Mutations in a minibinder against a DUF1484 family protein

The target was a DUF1484 family protein from Zoogloea sp., possibly represented here by a single domain.

Target sequence: MNAKTSAAASISNDDIETCLTYCTQAFAQLEALLHVIKQQAPEHSITARLASLGEHLACEMENQVDCILEQLPAGDAITSEVTQ

Starting binder sequence: MGSIEEVLEEIKEVKEEAKKLFEEIIKKSKNPKEAVEKLVDLFKEFVLKLVKIADEYEDDEEDEEAIERIMEAIIRFAEKVIKGIKKLKKQANS

A model of the two together, with the target as the first chain:
Amino acid sequence: MNAKTSAAASISNDDIETCLTYCTQAFAQLEALLHVIKQQAPEHSITARLASLGEHLACEMENQVDCILEQLPAGDAITSEVTQ
Amino acid sequence: MGSIEEVLEEIKEVKEEAKKLFEEIIKKSKNPKEAVEKLVDLFKEFVLKLVKIADEYEDDEEDEEAIERIMEAIIRFAEKVIKGIKKLKKQANS
Repeated sequence: MNAKTSAAASISNDDIETCLTYCTQAFAQLEALLHVIKQQAPEHSITARLASLGEHLACEMENQVDCILEQLPAGDAITSEVTQ
Repeated sequence: MGSIEEVLEEIKEVKEEAKKLFEEIIKKSKNPKEAVEKLVDLFKEFVLKLVKIADEYEDDEEDEEAIERIMEAIIRFAEKVIKGIKKLKKQANS
């Protein structure tokens, strides 16, 4: 059964901002957890290395979401590349 | 300690389950906001499961290949999550 509903519904900028804030909070939580895992793991262990990667990646993802938040409501920058 | 073959199989199972759940979230979510929030939660679970697989190993440097596969899997999933977030923004503009 296909759904002709849900995903086609428009979403407000306020809803997007709330969702992206949820995302940044989730990435910050993941970063904090992985930081603790890294501190508890033996130095040079596989666990410490992966936790360090995950911590760095979560921080990078949060920054990317922040960039998206700053583009709200950037006024459809799509056309700006065409007129360069 | 597991063999590298057992580690690779566990990684494969986690990746397959995550892919299935990812597709279900995209197709079954009521709205784009719900979809993105669920994808982020799935990503958190995915990363933690893979770190747990690594934690089940003793510090064996011969598992470098398994580490690289776990790192790649995490990065690839992160890219998919970011793409989903960007698609959400585009859907709101239409």

All structures and binding effects described here are computed estimates and would need confirmation by experiment.

In round 1, p.Lys44Ser and p.Ala78Ser were applied to the starting binder, the initial reference, and together were predicted to favor binding. Lys44, in binder helix 2, had lain against target Ala26 and Leu30 and hydrogen-bonded to Gln29; the shorter serine kept only Leu30. In helix 3, Ala78 had touched target Leu57 and Met61, whereas Ser78 touched only Met61. Elsewhere, binder Phe43 lost target Phe27, but binder Pro32, Val51 and Ile75 reached target Ile11, Leu50 and Leu53, respectively. The gain may therefore have come from a reseating of the helices, although neither mutation was tested alone. This variant became the reference.

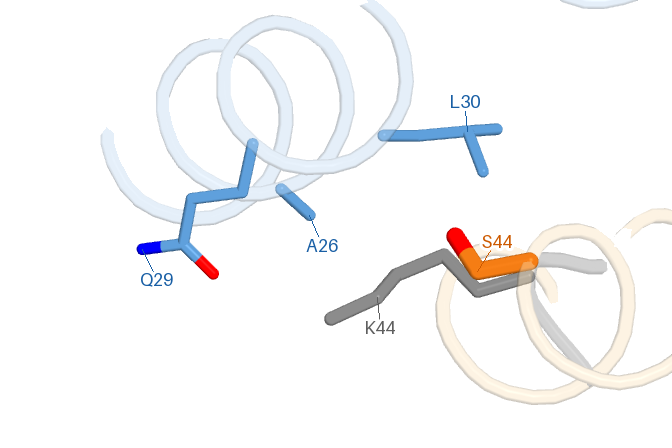
The p.Lys44Ser site with target Ala26, Gln29 and Leu30, showing the old side chain in gray, the new one in orange and target residues in blue. The close-ups each come from a single predicted structure, whose polar contacts are dashed; the description keeps to bonds found in a majority of the models.

Round 2 assessed p.Asp41Ala, and the variant was predicted to bind far less strongly than the reference. Asp41, in binder helix 2, had both packed against target Tyr22 and hydrogen-bonded to it. Alanine, which has no polar side-chain atoms, made no lasting contact. New contacts from binder Ile74 and Ile75 to target Leu57 came with losses at target Thr18, Leu30 and Arg49. The carboxylate's pairing with the tyrosine probably helped to hold the helix in register. Asp41 was retained.

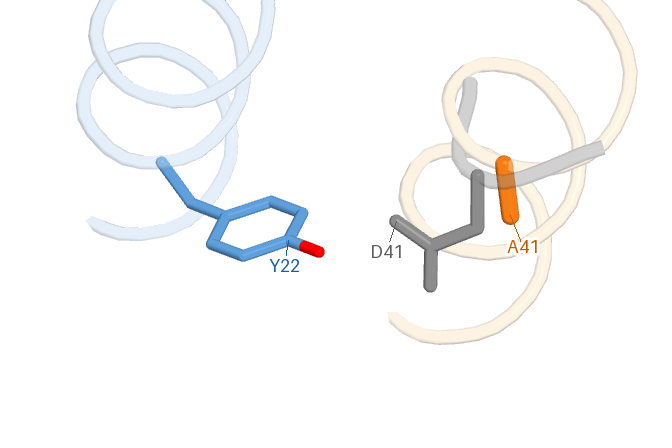
The p.Asp41Ala site with target Tyr22.

With p.Leu88Gln in round 3, the reference was expected to remain the better binder by a wide margin. Leu88, late in binder helix 3, had rested on target Ile16 and Cys19, while glutamine found no stable partner. Binder Ile75 also lost target Leu53, although Ile74 gained Leu57. Glutamine is close to leucine in size but ends in an amide, which is costly to bury without hydrogen bonds and presumably suited this nonpolar patch poorly. The mutation was discarded.

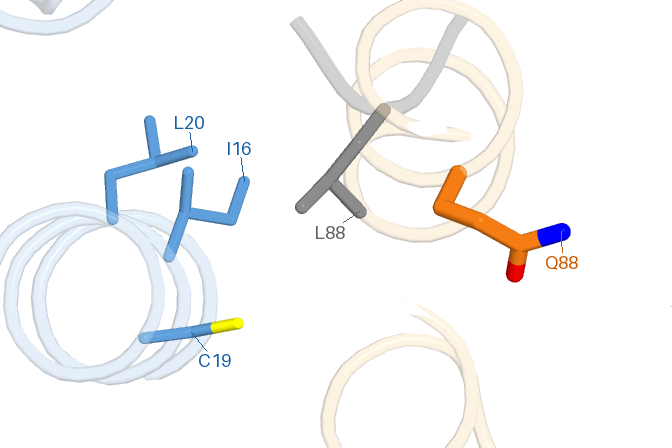
The p.Leu88Gln site with target Ile16, Cys19 and Leu20.

In round 4, p.Ile82Pro was flagged for a large predicted loss of affinity. Binder Ile82 had packed against target Met61 and Gln64, and the proline variant could not be placed reliably on the target. Proline lacks the backbone amide hydrogen needed within a helix, so it may have distorted helix 3 as well as removing the isoleucine's packing. The reference was unchanged.

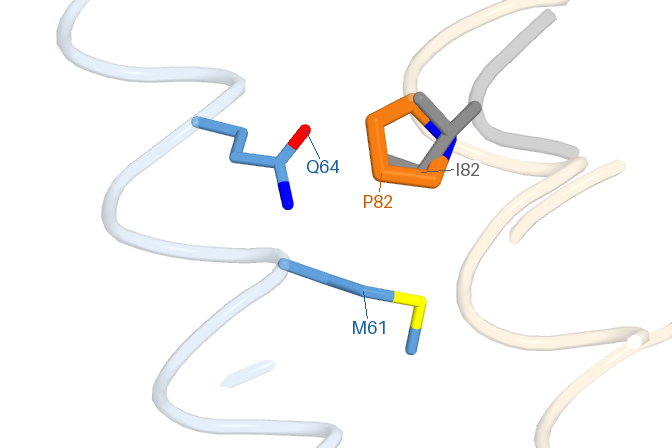
The p.Ile82Pro site with target Met61 and Gln64.

Applied to the reference in round 5, p.Leu88Ala was predicted to disfavor binding strongly. The leucine that had covered target Ile16 and Cys19 was cut back to a methyl group, and no dependable binding arrangement emerged. Alanine is nonpolar and readily forms helices, so this result and the glutamine result together suggested that the position needed both bulk and hydrophobicity. Leu88 was kept.

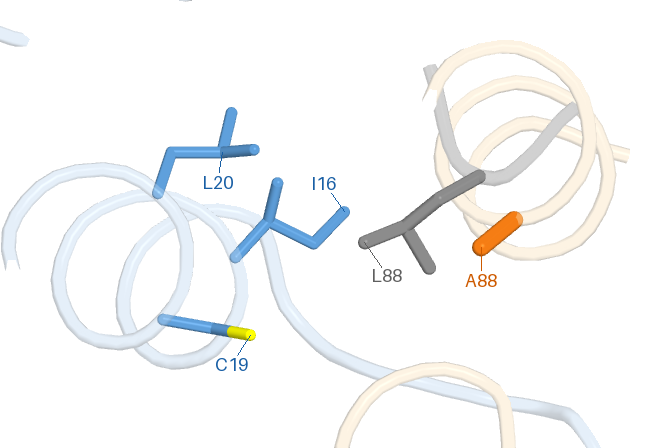
The p.Leu88Ala site with target Ile16, Cys19 and Leu20.

Round 6 examined p.Phe43Trp, and modelled binding was much weaker than that of the reference. Phe43, in binder helix 2, had contacted target Leu30 and Met61, bridging residues far apart in the target's sequence. With tryptophan, the position of the binder became uncertain. The fused indole rings may have been too broad for a space that accommodated a single ring. The mutation was not adopted.

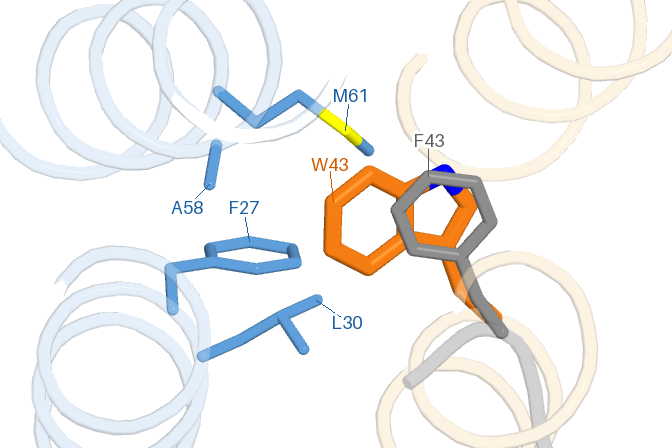
The p.Phe43Trp site with target Phe27, Leu30, Ala58 and Met61.

When p.Gln91Glu was introduced in round 7, the variant was expected roughly to match the reference as a binder. Gln91, near the end of binder helix 3, had only grazed target Ile11, and glutamate made no persistent contact. An added negative charge appeared to matter little at this peripheral position. The reference kept Gln91.

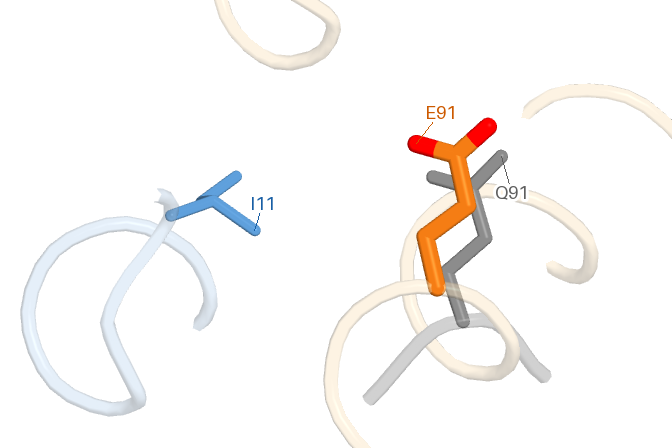
The p.Gln91Glu site with target Ile11.

In round 8, p.Ala54Arg was flagged for a steep drop in computed affinity. Ala54, in binder helix 2, had sat against target Ile46, and the arginine variant yielded no trustworthy complex. A methyl group in contact with the target implies a close approach, which probably left little room for a long, charged side chain beside the isoleucine. Ala54 was retained.

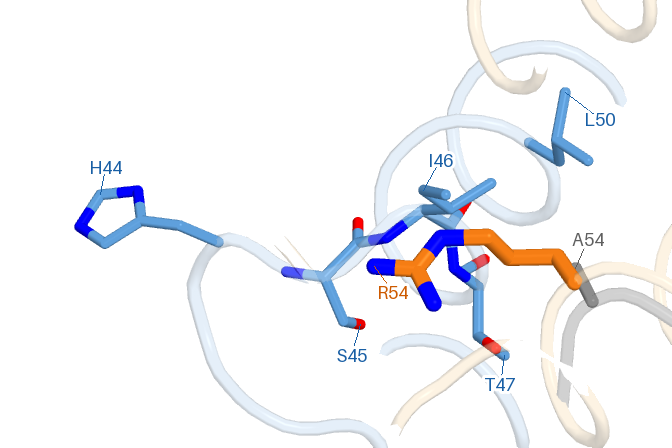
The p.Ala54Arg variant laid onto the earlier design's pose, with target His44, Ser45, Ile46, Thr47 and Leu50.

Round 9 applied p.Lys33Leu, p.Val36Asn, p.Leu48Met and p.Ile74Lys, a combination predicted to disfavor binding heavily. In binder helix 2, Lys33 had contacted target Asp15, Thr18 and Cys19, Val36 had contacted Cys19, and Leu48 had covered Leu30, Leu33 and Leu34. Binder Ile74, in helix 3, had rested on target Leu53. The variant's placement was too uncertain for new contacts to be assigned. Putting an amide at position 36 and a charge at position 74, both previously nonpolar contacts, was a plausible cause, but the effects could not be separated. The set was discarded.

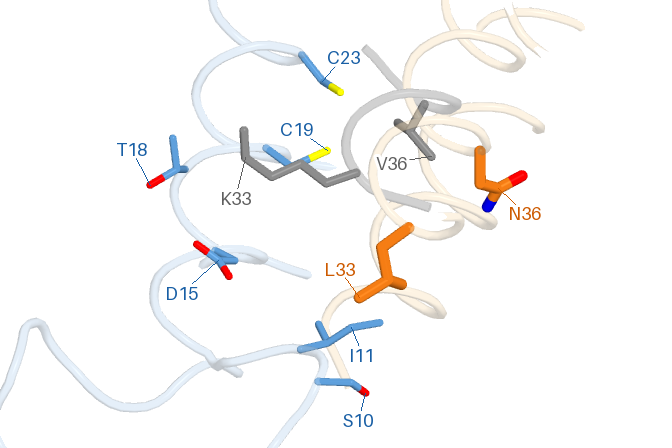
The p.Val36Asn and p.Lys33Leu sites, with the variant laid onto the earlier design's pose, beside target Ser10, Ile11, Asp15, Thr18, Cys19 and Cys23.

Round 10 assessed p.Glu37Asp, p.Ser44Ala, p.Leu50Met and p.Ile67Leu together, and the variant was predicted to bind far less strongly than the reference. Binder Glu37 had lain against target Tyr22, Ser44 against Leu30, and Ile67 against Ile46 and Arg49, while binder Leu50 had only brushed the target's own Leu50. No reliable complex was obtained. Each substitution was chemically conservative, and the earlier contacts did not explain so large an effect. The reference stood.

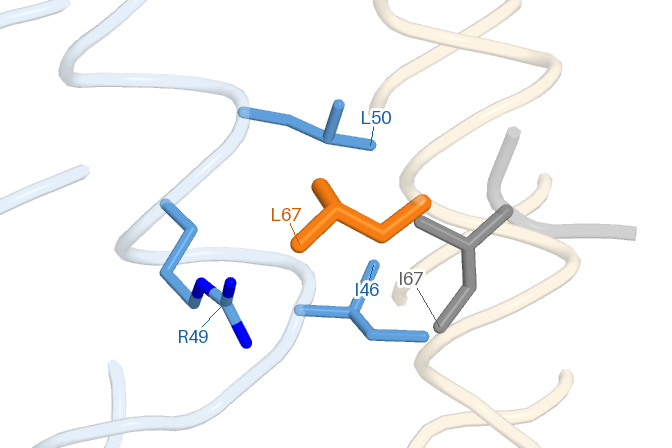
The p.Ile67Leu site with target Ile46, Arg49 and Leu50.

With p.Lys33Leu alone in round 11, the reference was expected to be outperformed as a binder. Lysine, early in binder helix 2, had touched target Asp15, Thr18 and Cys19, without a steady salt bridge to the aspartate. Leucine kept Asp15 and Cys19, gave up Thr18, and reached Ile11 and Ile16. A branched hydrocarbon probably suited these isoleucines better than a charged side chain did. The result also suggested that the loss in round 9 had depended on the other mutations in that set. This variant became the reference.

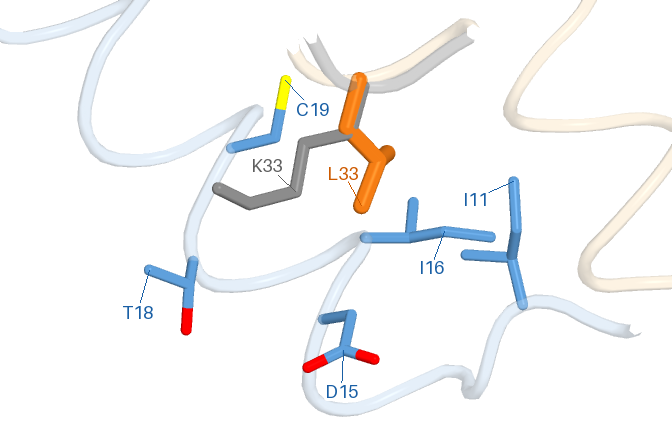
The p.Lys33Leu site with target Ile11, Asp15, Ile16, Thr18 and Cys19.

In round 12, p.Lys80Leu was flagged as having little or no predicted effect on affinity. Neither lysine nor leucine at this position in binder helix 3 made sustained contact with the target. The same exchange as in the preceding round thus seemed to offer nothing without a nonpolar target surface within reach. Lys80 was kept.

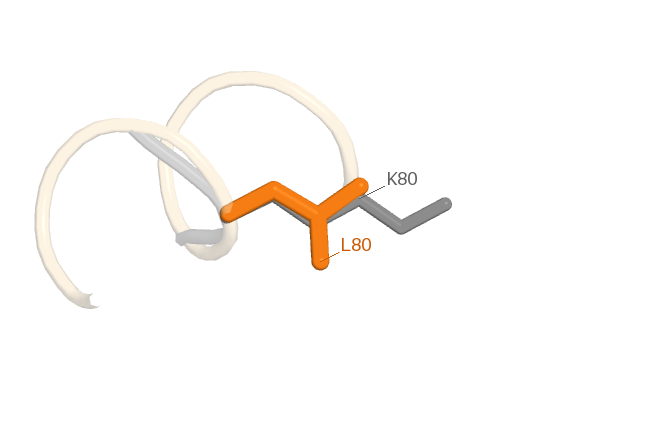
The p.Lys80Leu site, with no target residue close enough to be drawn.

Applied together in round 13, p.Phe43Tyr, p.Ile82Met, p.Lys89Val and p.Asn93Leu were predicted to favor binding. Tyr43 preserved the phenylalanine's contacts with target Leu30 and Met61, consistent with a site that accepted a single ring. Met82 kept target Met61 and Gln64 and extended to Val65. Lys89 had packed against target Ile68 and Gln71 and hydrogen-bonded to the latter, whereas Val89 only skimmed Ile16, Leu20 and Ile68. Asn93 had had no regular partner, but Leu93 settled against target Ile16 and Leu72.

In the same variant, binder Lys86 gained a hydrogen bond to target Gln64 and Ala92 gained contact with Ile16, while binder Leu48 lost target Leu34 and Ile85 lost Phe27 and Val65. Added nonpolar coverage at the end of helix 3 may have outweighed the losses, but no single mutation could be credited. All four were carried into the new reference.

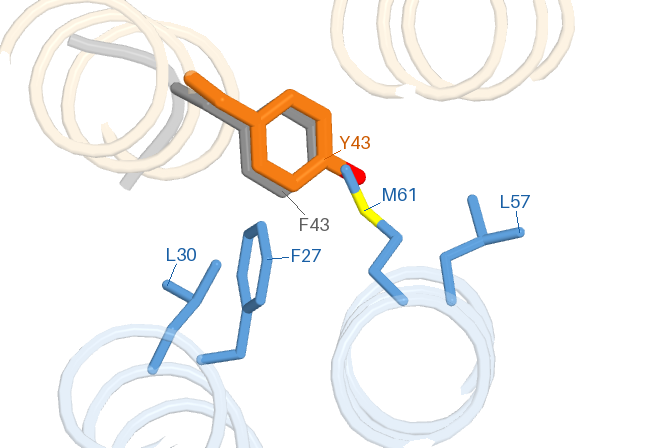
The p.Phe43Tyr site with target Phe27, Leu30, Leu57 and Met61.

Round 14 examined p.Glu37Leu, p.Glu58Asp, p.Met82Glu and p.Ala92Leu, and modelled binding was weaker than that of the reference. Binder Leu37 kept the glutamate's contacts with target Cys19 and Tyr22, and Leu92 kept the alanine's with Ile11 and Ile16. Binder Glu58 had packed on target Ile46 and hydrogen-bonded to the Ile46 and Thr47 backbone and the Thr47 side chain; the shorter Asp58 lost the Thr47 backbone bond but touched Ser45. Glu82 lost target Val65 and placed a carboxylate beside Met61, which binder Ser78 no longer reached. That charge on a nonpolar surface may have contributed, despite new packing elsewhere on target Phe27 and Leu20, but it was not tested separately. The set was not adopted.

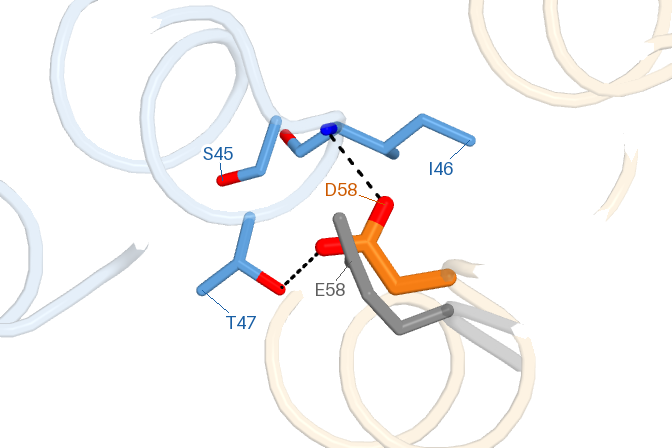
The p.Glu58Asp site with target Ser45, Ile46 and Thr47.

When p.Glu58Leu and p.Ala92Tyr were introduced in round 15, the variant was expected to bind about as well as the reference. Leu58 still packed against target Ile46 but could not reproduce the glutamate's hydrogen bonds. Nearby binder Asp60 moved against target Ser45 and Ile46 and bonded to the Ile46 backbone, possibly compensating. Tyr92 kept target Ile16 and lost Ile11, so its larger side chain brought no new partner. The reference was unchanged.

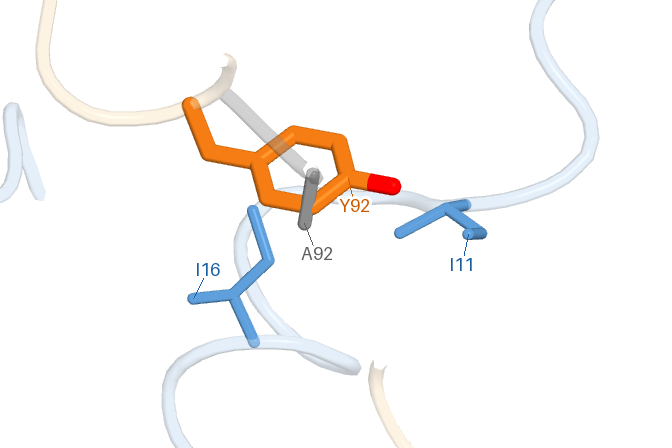
The p.Ala92Tyr site with target Ile11 and Ile16, with the old binder laid onto the new pose.

In round 16, p.Glu37Asn and p.Glu61His were flagged as approximately neutral for predicted affinity. Binder Asn37 retained target Tyr22 but no longer reached Cys19. Position 61, in a binder loop, had no steady contact as either glutamate or histidine. Binder Ile85, Lys86 and Val89 gained contacts with target Phe27, Ile68 and Leu20, respectively, without a net benefit. A negative charge at position 37 thus appeared dispensable. Neither mutation was kept.

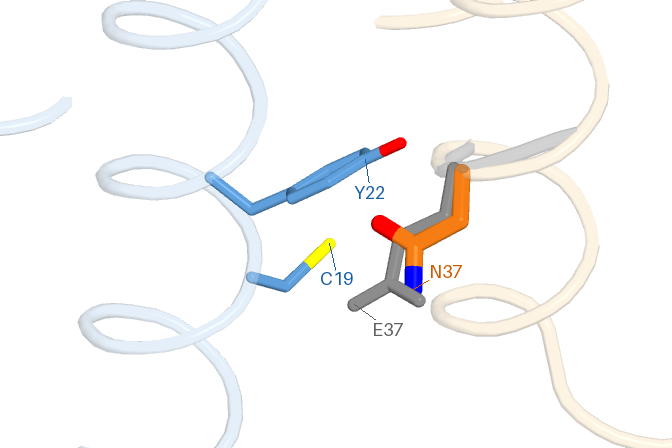
The p.Glu37Asn site with target Cys19 and Tyr22.

The best design overall was the round 13 variant, which carried p.Lys33Leu, p.Phe43Tyr, p.Lys44Ser, p.Ala78Ser, p.Ile82Met, p.Lys89Val and p.Asn93Leu. It was predicted to bind far better than the starting design, and its interface was modelled with confidence.

Final binder sequence: MGSIEEVLEEIKEVKEEAKKLFEEIIKKSKNPLEAVEKLVDLYSEFVLKLVKIADEYEDDEEDEEAIERIMEAIIRFSEKVMKGIKKLVKQALS

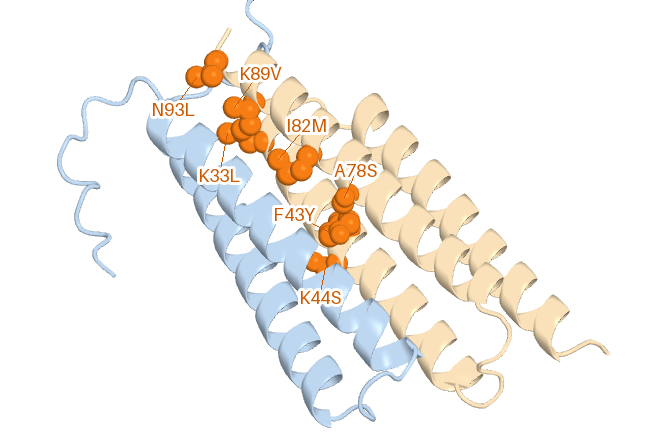
The whole final complex, with the target in pale blue, the binder in pale orange and the side chains that differ from the start as orange spheres.

Overall, the predictions favored a largely nonpolar face on binder helices 2 and 3. At one end, target Ile11, Ile16 and Cys19 were best served by leucine at binder position 33, with Leu93 also covering target Ile16 and Leu72. Position 88 favored leucine over smaller or polar residues when tested, although it was not among the final design's steady contacts. In the middle, the favored design placed a single aromatic ring at position 43 against target Leu30 and Met61, and methionine at position 82 against Met61 and Val65. Binder Val40, Val47, Leu48, Ile67, Ile70, Met71 and Ile75 continued the hydrophobic cover from target Cys23 and Phe27 to Ile46, Leu50 and Leu53.

Among polar contacts, the predictions most clearly favored a hydrogen-bonding partner for target Tyr22, supplied by binder Asp41, whereas the bonds from binder Glu58 to target Ile46 and Thr47 appeared replaceable. They disfavored tryptophan at position 43, a long charged residue in place of the small Ala54, proline within helix 3 and, less certainly, polar or charged residues at positions 36, 74 and 82. Changes at the peripheral binder positions 61, 80 and 91 offered no predicted advantage.